# Mutating a minibinder against a dehydrogenase NAD-binding domain

The target was the D-isomer specific 2-hydroxyacid dehydrogenase NAD-binding domain-containing protein from Secundilactobacillus paracollinoides.

Target sequence: MGHDLIGATVGIVGYGHIGQAVAKILSSFGVTVLIYNRTHYETAYGEYVDWDTLFKTADFVTLHLAAVPETTKIINAETLALMKPTASLINLARGAIVDEEALE

Starting binder sequence: RRKRIIIIEIFLVDGRIRAYARVYEEDGKIRRRSPRRVRMSRRLIRLLRILQEVIEENRDVYKEEFEEDQ

The two are predicted to dock like this:
């Protein structure tokens, strides 16, 4: 079985249709899926955790948040500092979610 | 010990998926790197392909979830 992701922990921030589709696929590959979402939908594809736990634990974090006032610059230097030294962040949402000053 | 976080930005342009990368480093700053200088693990590459496939299969939902109306 040639799935390079086996044993990885992936954090999904935002659990709408896209986030759920991603979780379903990842769970079938032996990936530990952690979920952060305001609403806790019933799911077989991962485990809901708080913000700090998700970022401290994940090897990869995927962001599926809408760009609204509540999510503006929610990924900032404090959030990035929580992450493992070699972790990766993948933002599928608009750039306003990530703090531009942390990017500079 | 040394923090080096790869940040991938994915977006849809003219019906095509585009991405670019930036690197967050130990001094708390994110620095631009040329695409050729950002070394990505096999795990990261595989995850990106899965995300691309999900976006491709769900284009209308993706646009509605992440792109604001005017």
């Amino acid at each position: 079985m040639g799935h390079d992701l086996i044993g990885a922990t992936v954090g999904i921030v935002g659990y709408g249709h896209i986030g759920q589709a991603v979780a379903k696929i990842l769970s079938s590959f032996g990936v530990t899926v952690l979920i952060y979402n305001r609403t806790h939908y019933e799911t077989a594809y991962g485990e809901y955790v708080d913000w700090d736990t998700l970022f401290k634990t994940a090897d990869f974090v995927t962001l599926h948040l809408a760009a609204v006032p509540e999510t503006t610059k929610i990924i900032n230097a404090e959030t990035l500092a929580l992450m493992k030294p070699t972790a990766s962040l993948i933002n599928l949402a608009r750039g306003a979610i990530v703090d531009e000053e942390a990017l500079e | 010990r040394r923090k080096r976080i790869i940040i991938i930005e994915i977006f849809l342009v003219d019906g095509r998926i585009r991405a670019y990368a930036r690197v967050y480093e130990e001094d708390g700053k994110i620095r631009r790197r040329s695409p050729r200088r950002v070394r990505m693990s096999r795990r990261l590459i595989r995850l990106l392909r899965i995300l691309q496939e999900v976006i491709e299969e769900n284009r209308d939902v993706y646009k509605e979830e992440f792109e604001e109306d005017q």

All structures and binding changes described here were computed predictions, not laboratory measurements.

1. The first mutant of the binder, I55K+E68R, was predicted to weaken binding sharply, so the starting design remained the baseline. I55, in the binder's first helix, had packed against target L92, which the lysine hardly reached. Loop residue E68 had only grazed target R94, and the arginine found no stable partner. Trading a hydrophobic contact for a charge seemed the likelier cause, though the two mutations were not separated.

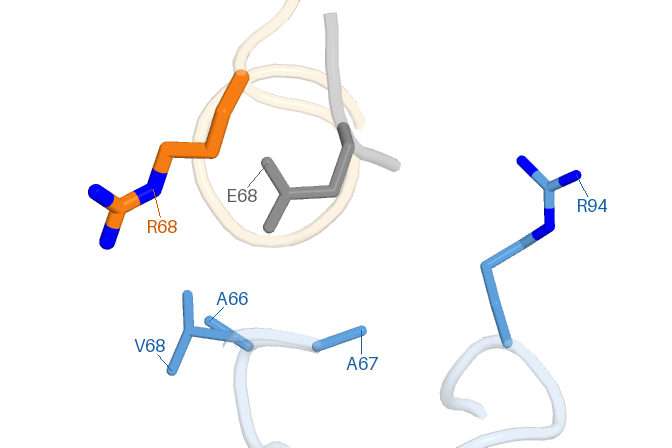
E68R near target A66, A67, V68 and R94, with the old side chain in gray, the new one in orange and target residues in blue. Each close-up shows one of several predicted models, with close polar atoms joined by dashes; a bond that most other predictions lack is treated as absent in the text.

2. With L44K+L47Q, predicted affinity fell steeply. Both leucines sat in the first helix, L44 against target F60, S88 and I90, and L47 against target L26 and F60. The mutant could not be placed on the target with confidence, probably because this largely nonpolar patch offered little to compensate for burying polar groups.

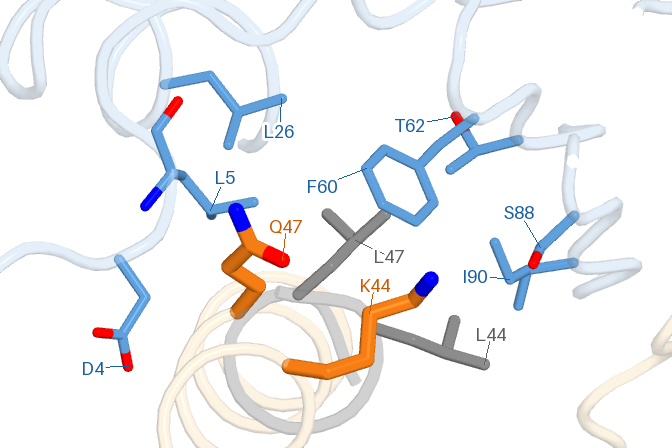
L44K+L47Q laid onto the earlier design's pose, with target L26, F60, S88 and I90.

3. R43E+E68K left predicted affinity essentially unchanged and was not kept. In the first helix, R43 had hydrogen-bonded to the backbone of target D4 and I6. Glutamate lost those bonds but still leaned on target L5 and F60, while binder R42 lost its salt bridge to target D4. K68 made no lasting contact. These polar interactions appeared dispensable, and the tolerance of a positive charge at 68 added to the suspicion of I55K in the first mutant.

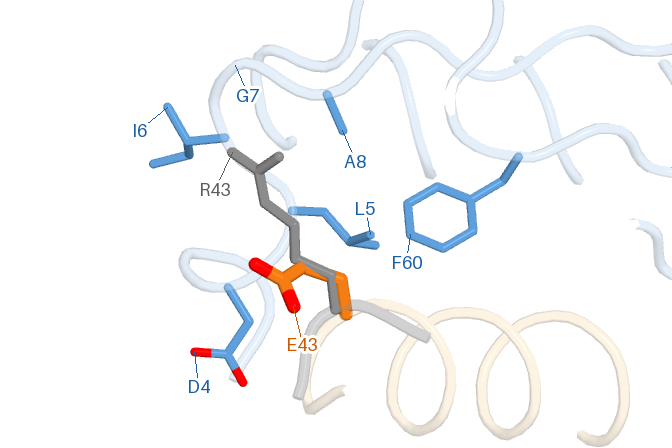
R43E beside target D4, L5, I6 and F60.

4. Predicted affinity increased with V61T+F66V, which became the baseline. In the binder's second helix, V61 had touched target H17 and I18, and threonine kept the H17 contact. F66 had lain against target I18, H64, L65 and A93, whereas the smaller valine sat against A93 and R94. Binder E65 also gained a hydrogen bond to the backbone of target I18. The helix may have settled in better without the bulky ring, but neither mutation could be credited alone.

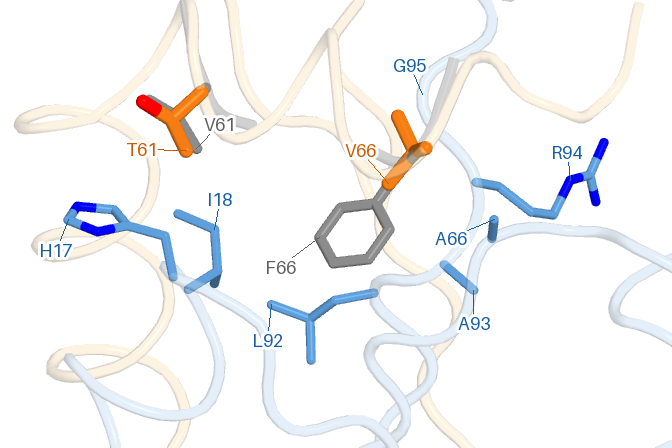
V61T+F66V with target H17, I18, A93 and R94.

5. R4H+E65Y was inferior to the new baseline by the score. Histidine preserved the backbone hydrogen bond between binder loop position 4 and target P85. The bigger change came in the second helix, where E65 had nestled against target G16, H17 and I18 and bonded to the backbone of the last two. Tyrosine touched target H64 instead. A carboxylate suits exposed backbone NH groups, so its removal plausibly hurt, although R4H may have contributed.

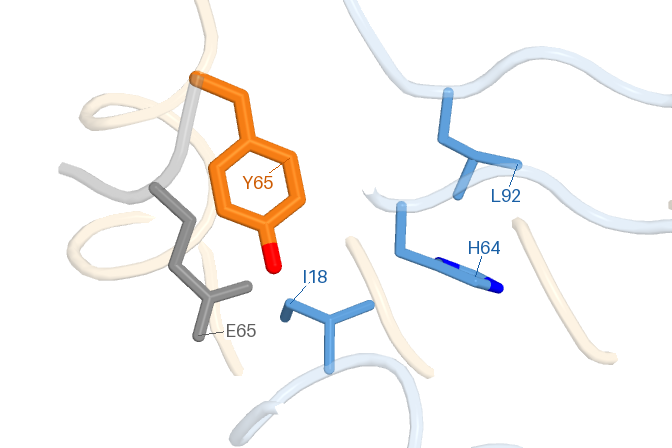
E65Y near target I18, H64 and L92, with the old binder laid onto the new pose.

6. R2D+K3I, in the binder's N-terminal loop, lowered predicted affinity. R2 had merely brushed target P85, but K3 had packed on it and hydrogen-bonded to the backbone of target L80, A81 and M83. Neither replacement held a steady contact. Lysine can cap the free carbonyls at the end of a helix and isoleucine cannot, which made K3I the stronger suspect.

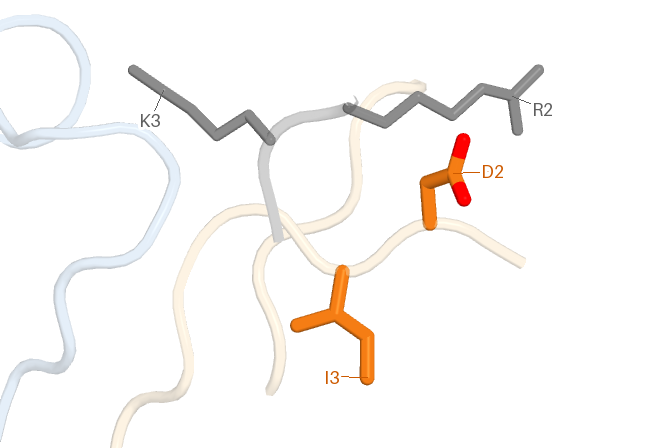
R2D+K3I with the old binder laid onto the new pose and no target residue close enough to draw.

7. The single mutation I6T was predicted to weaken binding. This position in the binder's first strand kept its backbone hydrogen bond with target L89 and even added one with target A87. However, binder I7 and I30 lost their packing on target L80 and now touched target L103. The polar side chain may have shifted how the sheet sat, at a cost the extra bond did not repay.

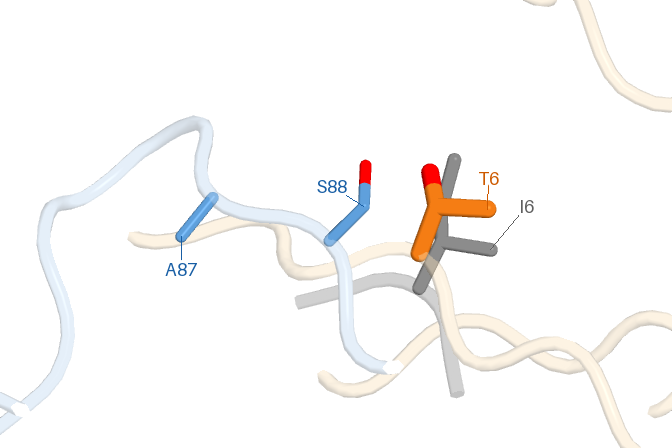
I6T next to target A87 and S88.

8. E9D+L47E caused a large decrease in predicted affinity. E9, in the first strand, had only skimmed target I75, N91 and R94 in the baseline, while L47 had rested on target L26 and F60. No reliable binding pose emerged. As in the second mutant, a polar group had replaced L47, and burying a carboxylate among nonpolar residues would be especially costly.

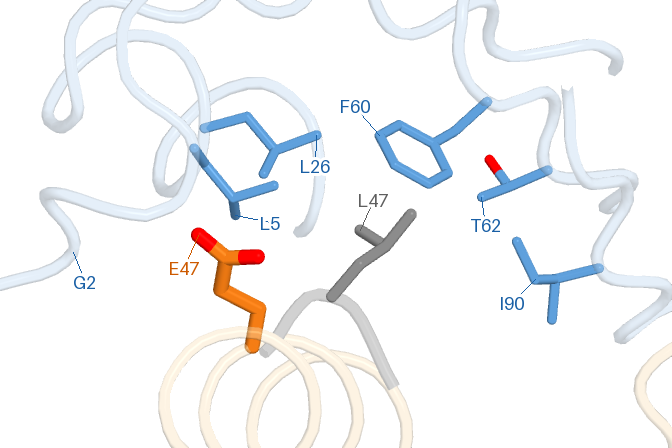
L47E laid onto the earlier design's pose, with target L5, L26, F60 and I90.

9. On its own, E9D was superior by the score and was carried forward into the baseline. Aspartate hydrogen-bonded to target N91, which the glutamate had been barely reaching. With one methylene fewer, it presumably held its carboxylate at a better distance and with less flexibility. This result also pointed to L47E as the source of the previous mutant's collapse.

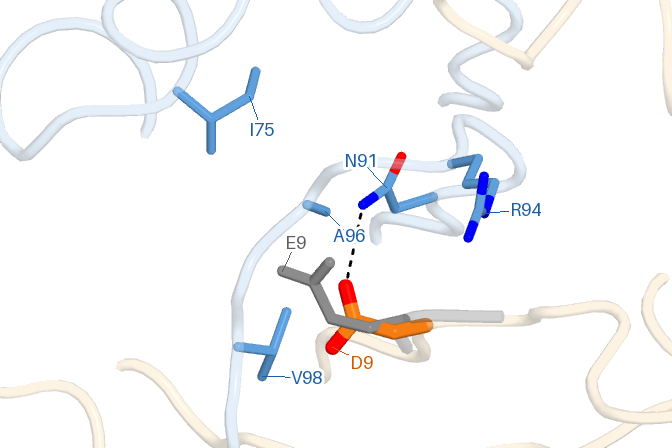
E9D with target I75, N91, R94 and V98.

10. K3R made no real difference to predicted affinity, and lysine stayed. Arginine still bonded to the backbone of target A81 and M83 and packed on target P85. It gave up the bond to target L80 but added packing on A81. Either long, positively charged side chain seemed able to cap this target helix.

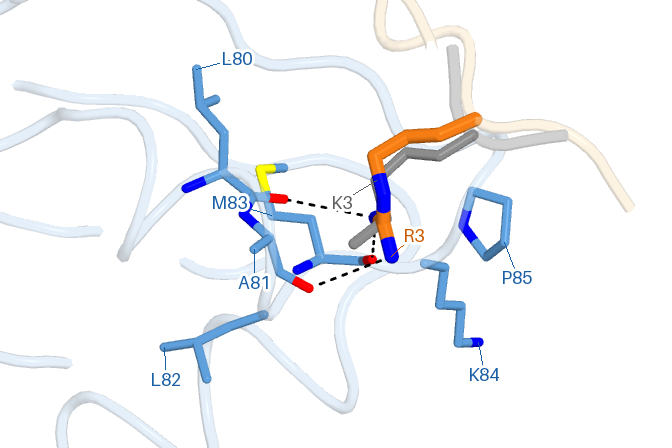
K3R beside target L80, A81, M83 and P85.

11. Predicted affinity decreased with I8V. The binder's first strand kept its backbone hydrogen bonds from this position to target L89 and N91, but the side chain no longer packed on target I90. Valine is just one carbon smaller than isoleucine, which suggested that the fit here was sensitive to volume.

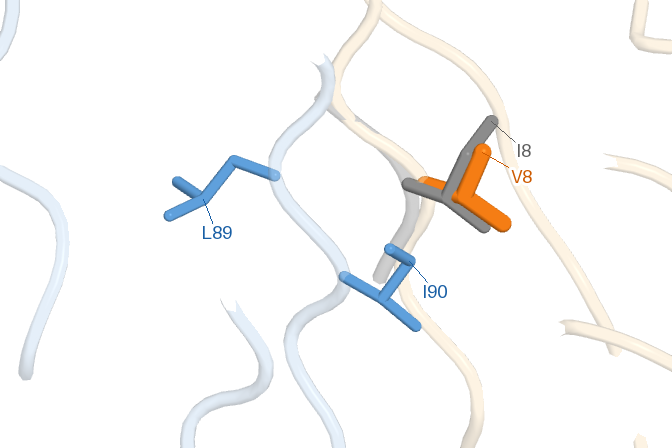
I8V against target L89 and I90.

12. E67L came out about level with the baseline by the score and was not adopted. Near the binder's C-terminus, E67 had scarcely touched target R94. The leucine packed on that arginine and hydrogen-bonded to it through its own backbone, while binder E65 lost its packing on target I18. The changes may have cancelled, or contacts at this edge may simply have mattered little.

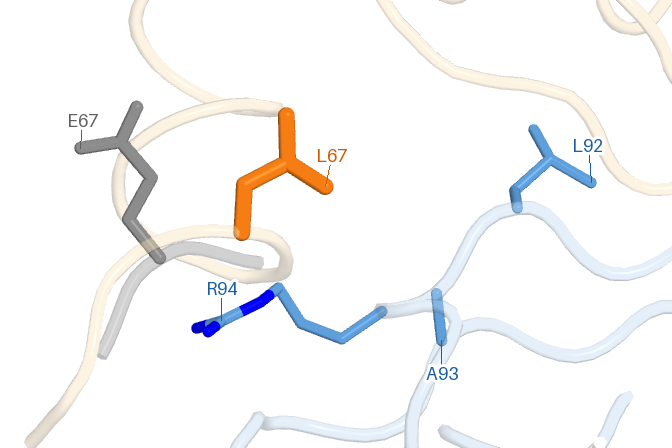
E67L near target L92, A93 and R94.

13. Combining K3R+I6T was predicted to weaken binding. R3 again capped the backbone of target A81 and M83, and T6 again added a backbone bond with target A87. Once more, binder I7 and I30 came away from target L80, while binder R22 left target V98 for a salt bridge with target E100. Since K3R alone had been neutral and I6T alone unfavorable, the threonine was the probable cause.

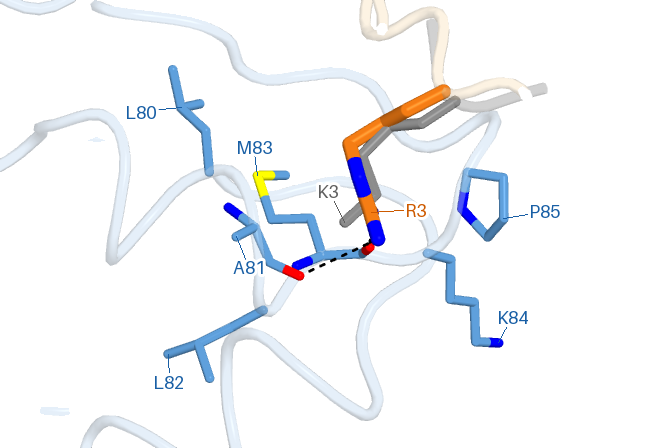
K3R with target L80, A81, M83 and P85.

14. R4M was inferior to the baseline by the score. Methionine retained this loop position's backbone hydrogen bond with target P85, so the contacts did not explain the decrease. The result did suggest that R4H could have shared responsibility in the fifth mutant.

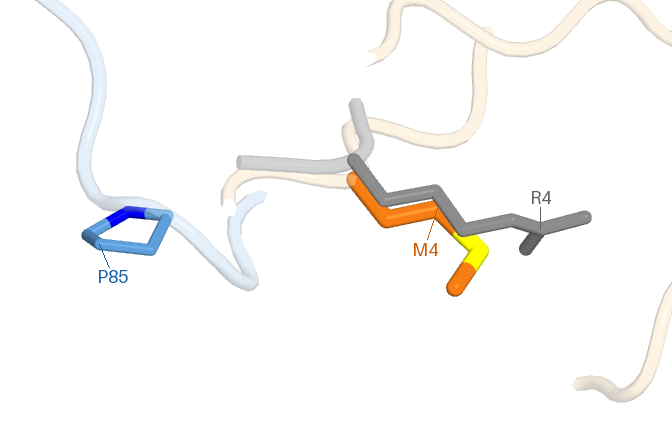
R4M beside target P85.

15. I8V+D9Y, at neighboring positions in the first strand, reduced predicted affinity. V8 kept its backbone bonds and this time did touch target I90. Tyrosine replaced the aspartate's hydrogen bond to target N91 with packing, and bonded to target E100 instead. Binder R22 and I30 also lost contact with target V98 and L80, respectively. Because I8V had already been unfavorable alone, the tyrosine's own effect remained uncertain.

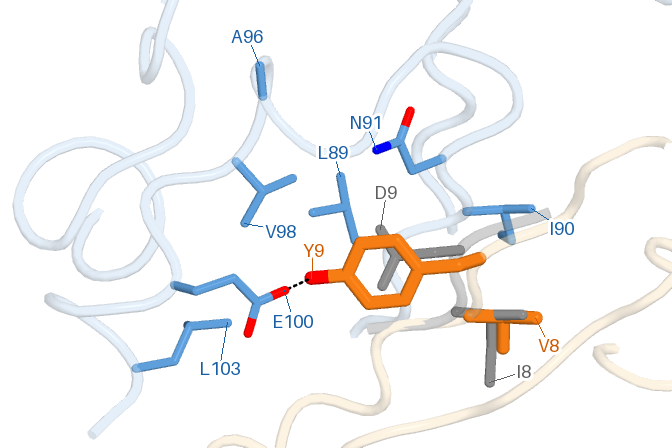
I8V+D9Y with target L89, I90, N91 and E100.

16. Predicted affinity held steady with E26Q, and the baseline stayed as it was. Neither glutamate nor glutamine in this binder loop made a persistent contact with the target, so removing the charge had little to act on.

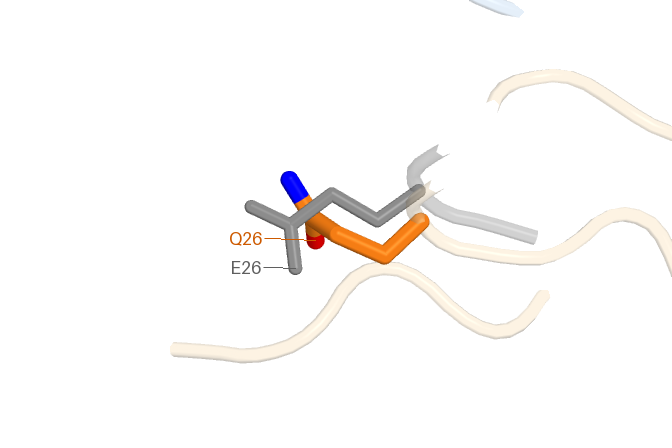
E26Q, with no target residue close enough to draw.

17. I5M+L44S was far inferior by the score. In the first strand, I5 had packed on target M83, P85 and A87, of which methionine kept only M83. In the first helix, L44 had covered target F60, S88 and I90, while the small, polar serine hardly met F60 and S88. Binder K3 also lost its capping bonds. Both hydrophobic anchors appeared to have loosened, and the damage could not be assigned to one mutation.

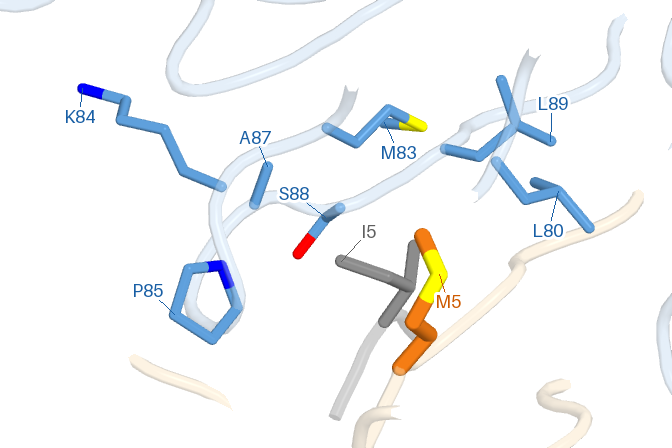
I5M among target L80, M83, P85 and A87.

18. V66N was predicted neither to strengthen nor to weaken binding, so valine was retained. At this second-helix position, valine had packed on target A93 and R94. Asparagine lost A93 but stayed against R94 and hydrogen-bonded to its backbone. The site apparently accepted a compact side chain, whether polar or nonpolar.

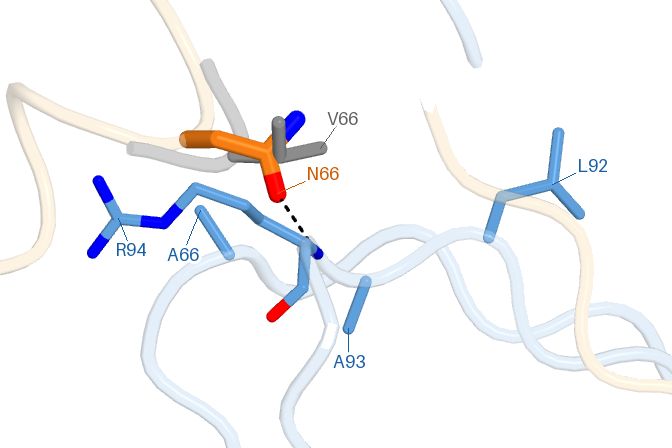
V66N near target L92, A93 and R94.

19. I8A led to a decrease in predicted affinity. Alanine kept the strand's backbone bonds with target L89 and N91 and still touched target I90, so no lost contact accounted for the result. Together with the valine mutants, it suggested that touching I90 was not enough and that isoleucine's bulk filled the space or supported the binder's fold better.

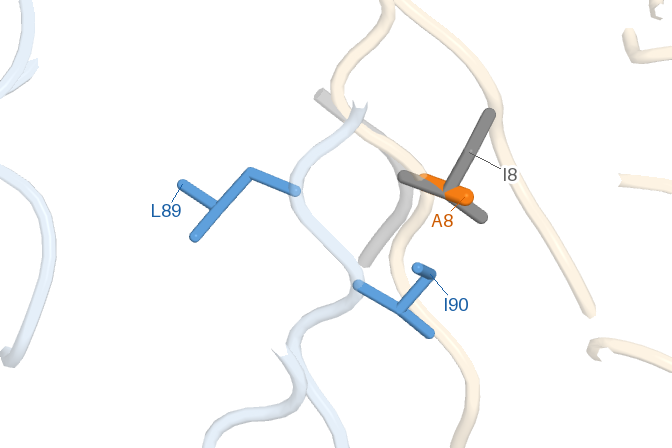
I8A against target L89 and I90.

The best design was the ninth mutant, which carried E9D+V61T+F66V. It was far superior to the starting binder by the score, and its interface was predicted with confidence.

Final binder sequence: RRKRIIIIDIFLVDGRIRAYARVYEEDGKIRRRSPRRVRMSRRLIRLLRILQEVIEENRDTYKEEVEEDQ

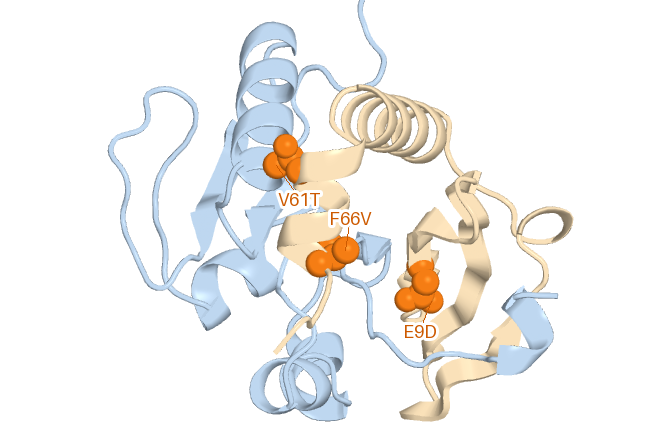
The final complex, with the target in pale blue, the binder in pale orange and the side chains that differ from the start as orange spheres.

For this target, the predictions favored a binder strand paired backbone to backbone with target L89 and N91. Along that strand, they preferred isoleucine at binder positions 6 and 8, and a short aspartate at 9 to meet target N91. In the preceding loop, lysine or arginine at 3 capped the target backbone around A81 and M83, and arginine was preferred at 4 for unclear reasons.

They also favored large aliphatic side chains on the first helix. Binder L44 and L47 covered the patch around target L26, F60 and I90, and binder I55 met target L92. Binder I50, L51 and V54 extended that surface but were never mutated. In the second helix, the preferred combination was T61, a compact residue at 66 and a glutamate at 65 bonded to the backbone of target H17 and I18.

The main things to avoid were polar or charged residues at binder positions 44, 47 and 55, which featured in every large predicted loss, though always alongside another mutation. Shrinking position 8 and putting threonine at 6 were also disfavored. Positions 26, 43, 67 and 68 looked tolerant, and an added hydrogen bond or contact did not by itself guarantee higher predicted affinity.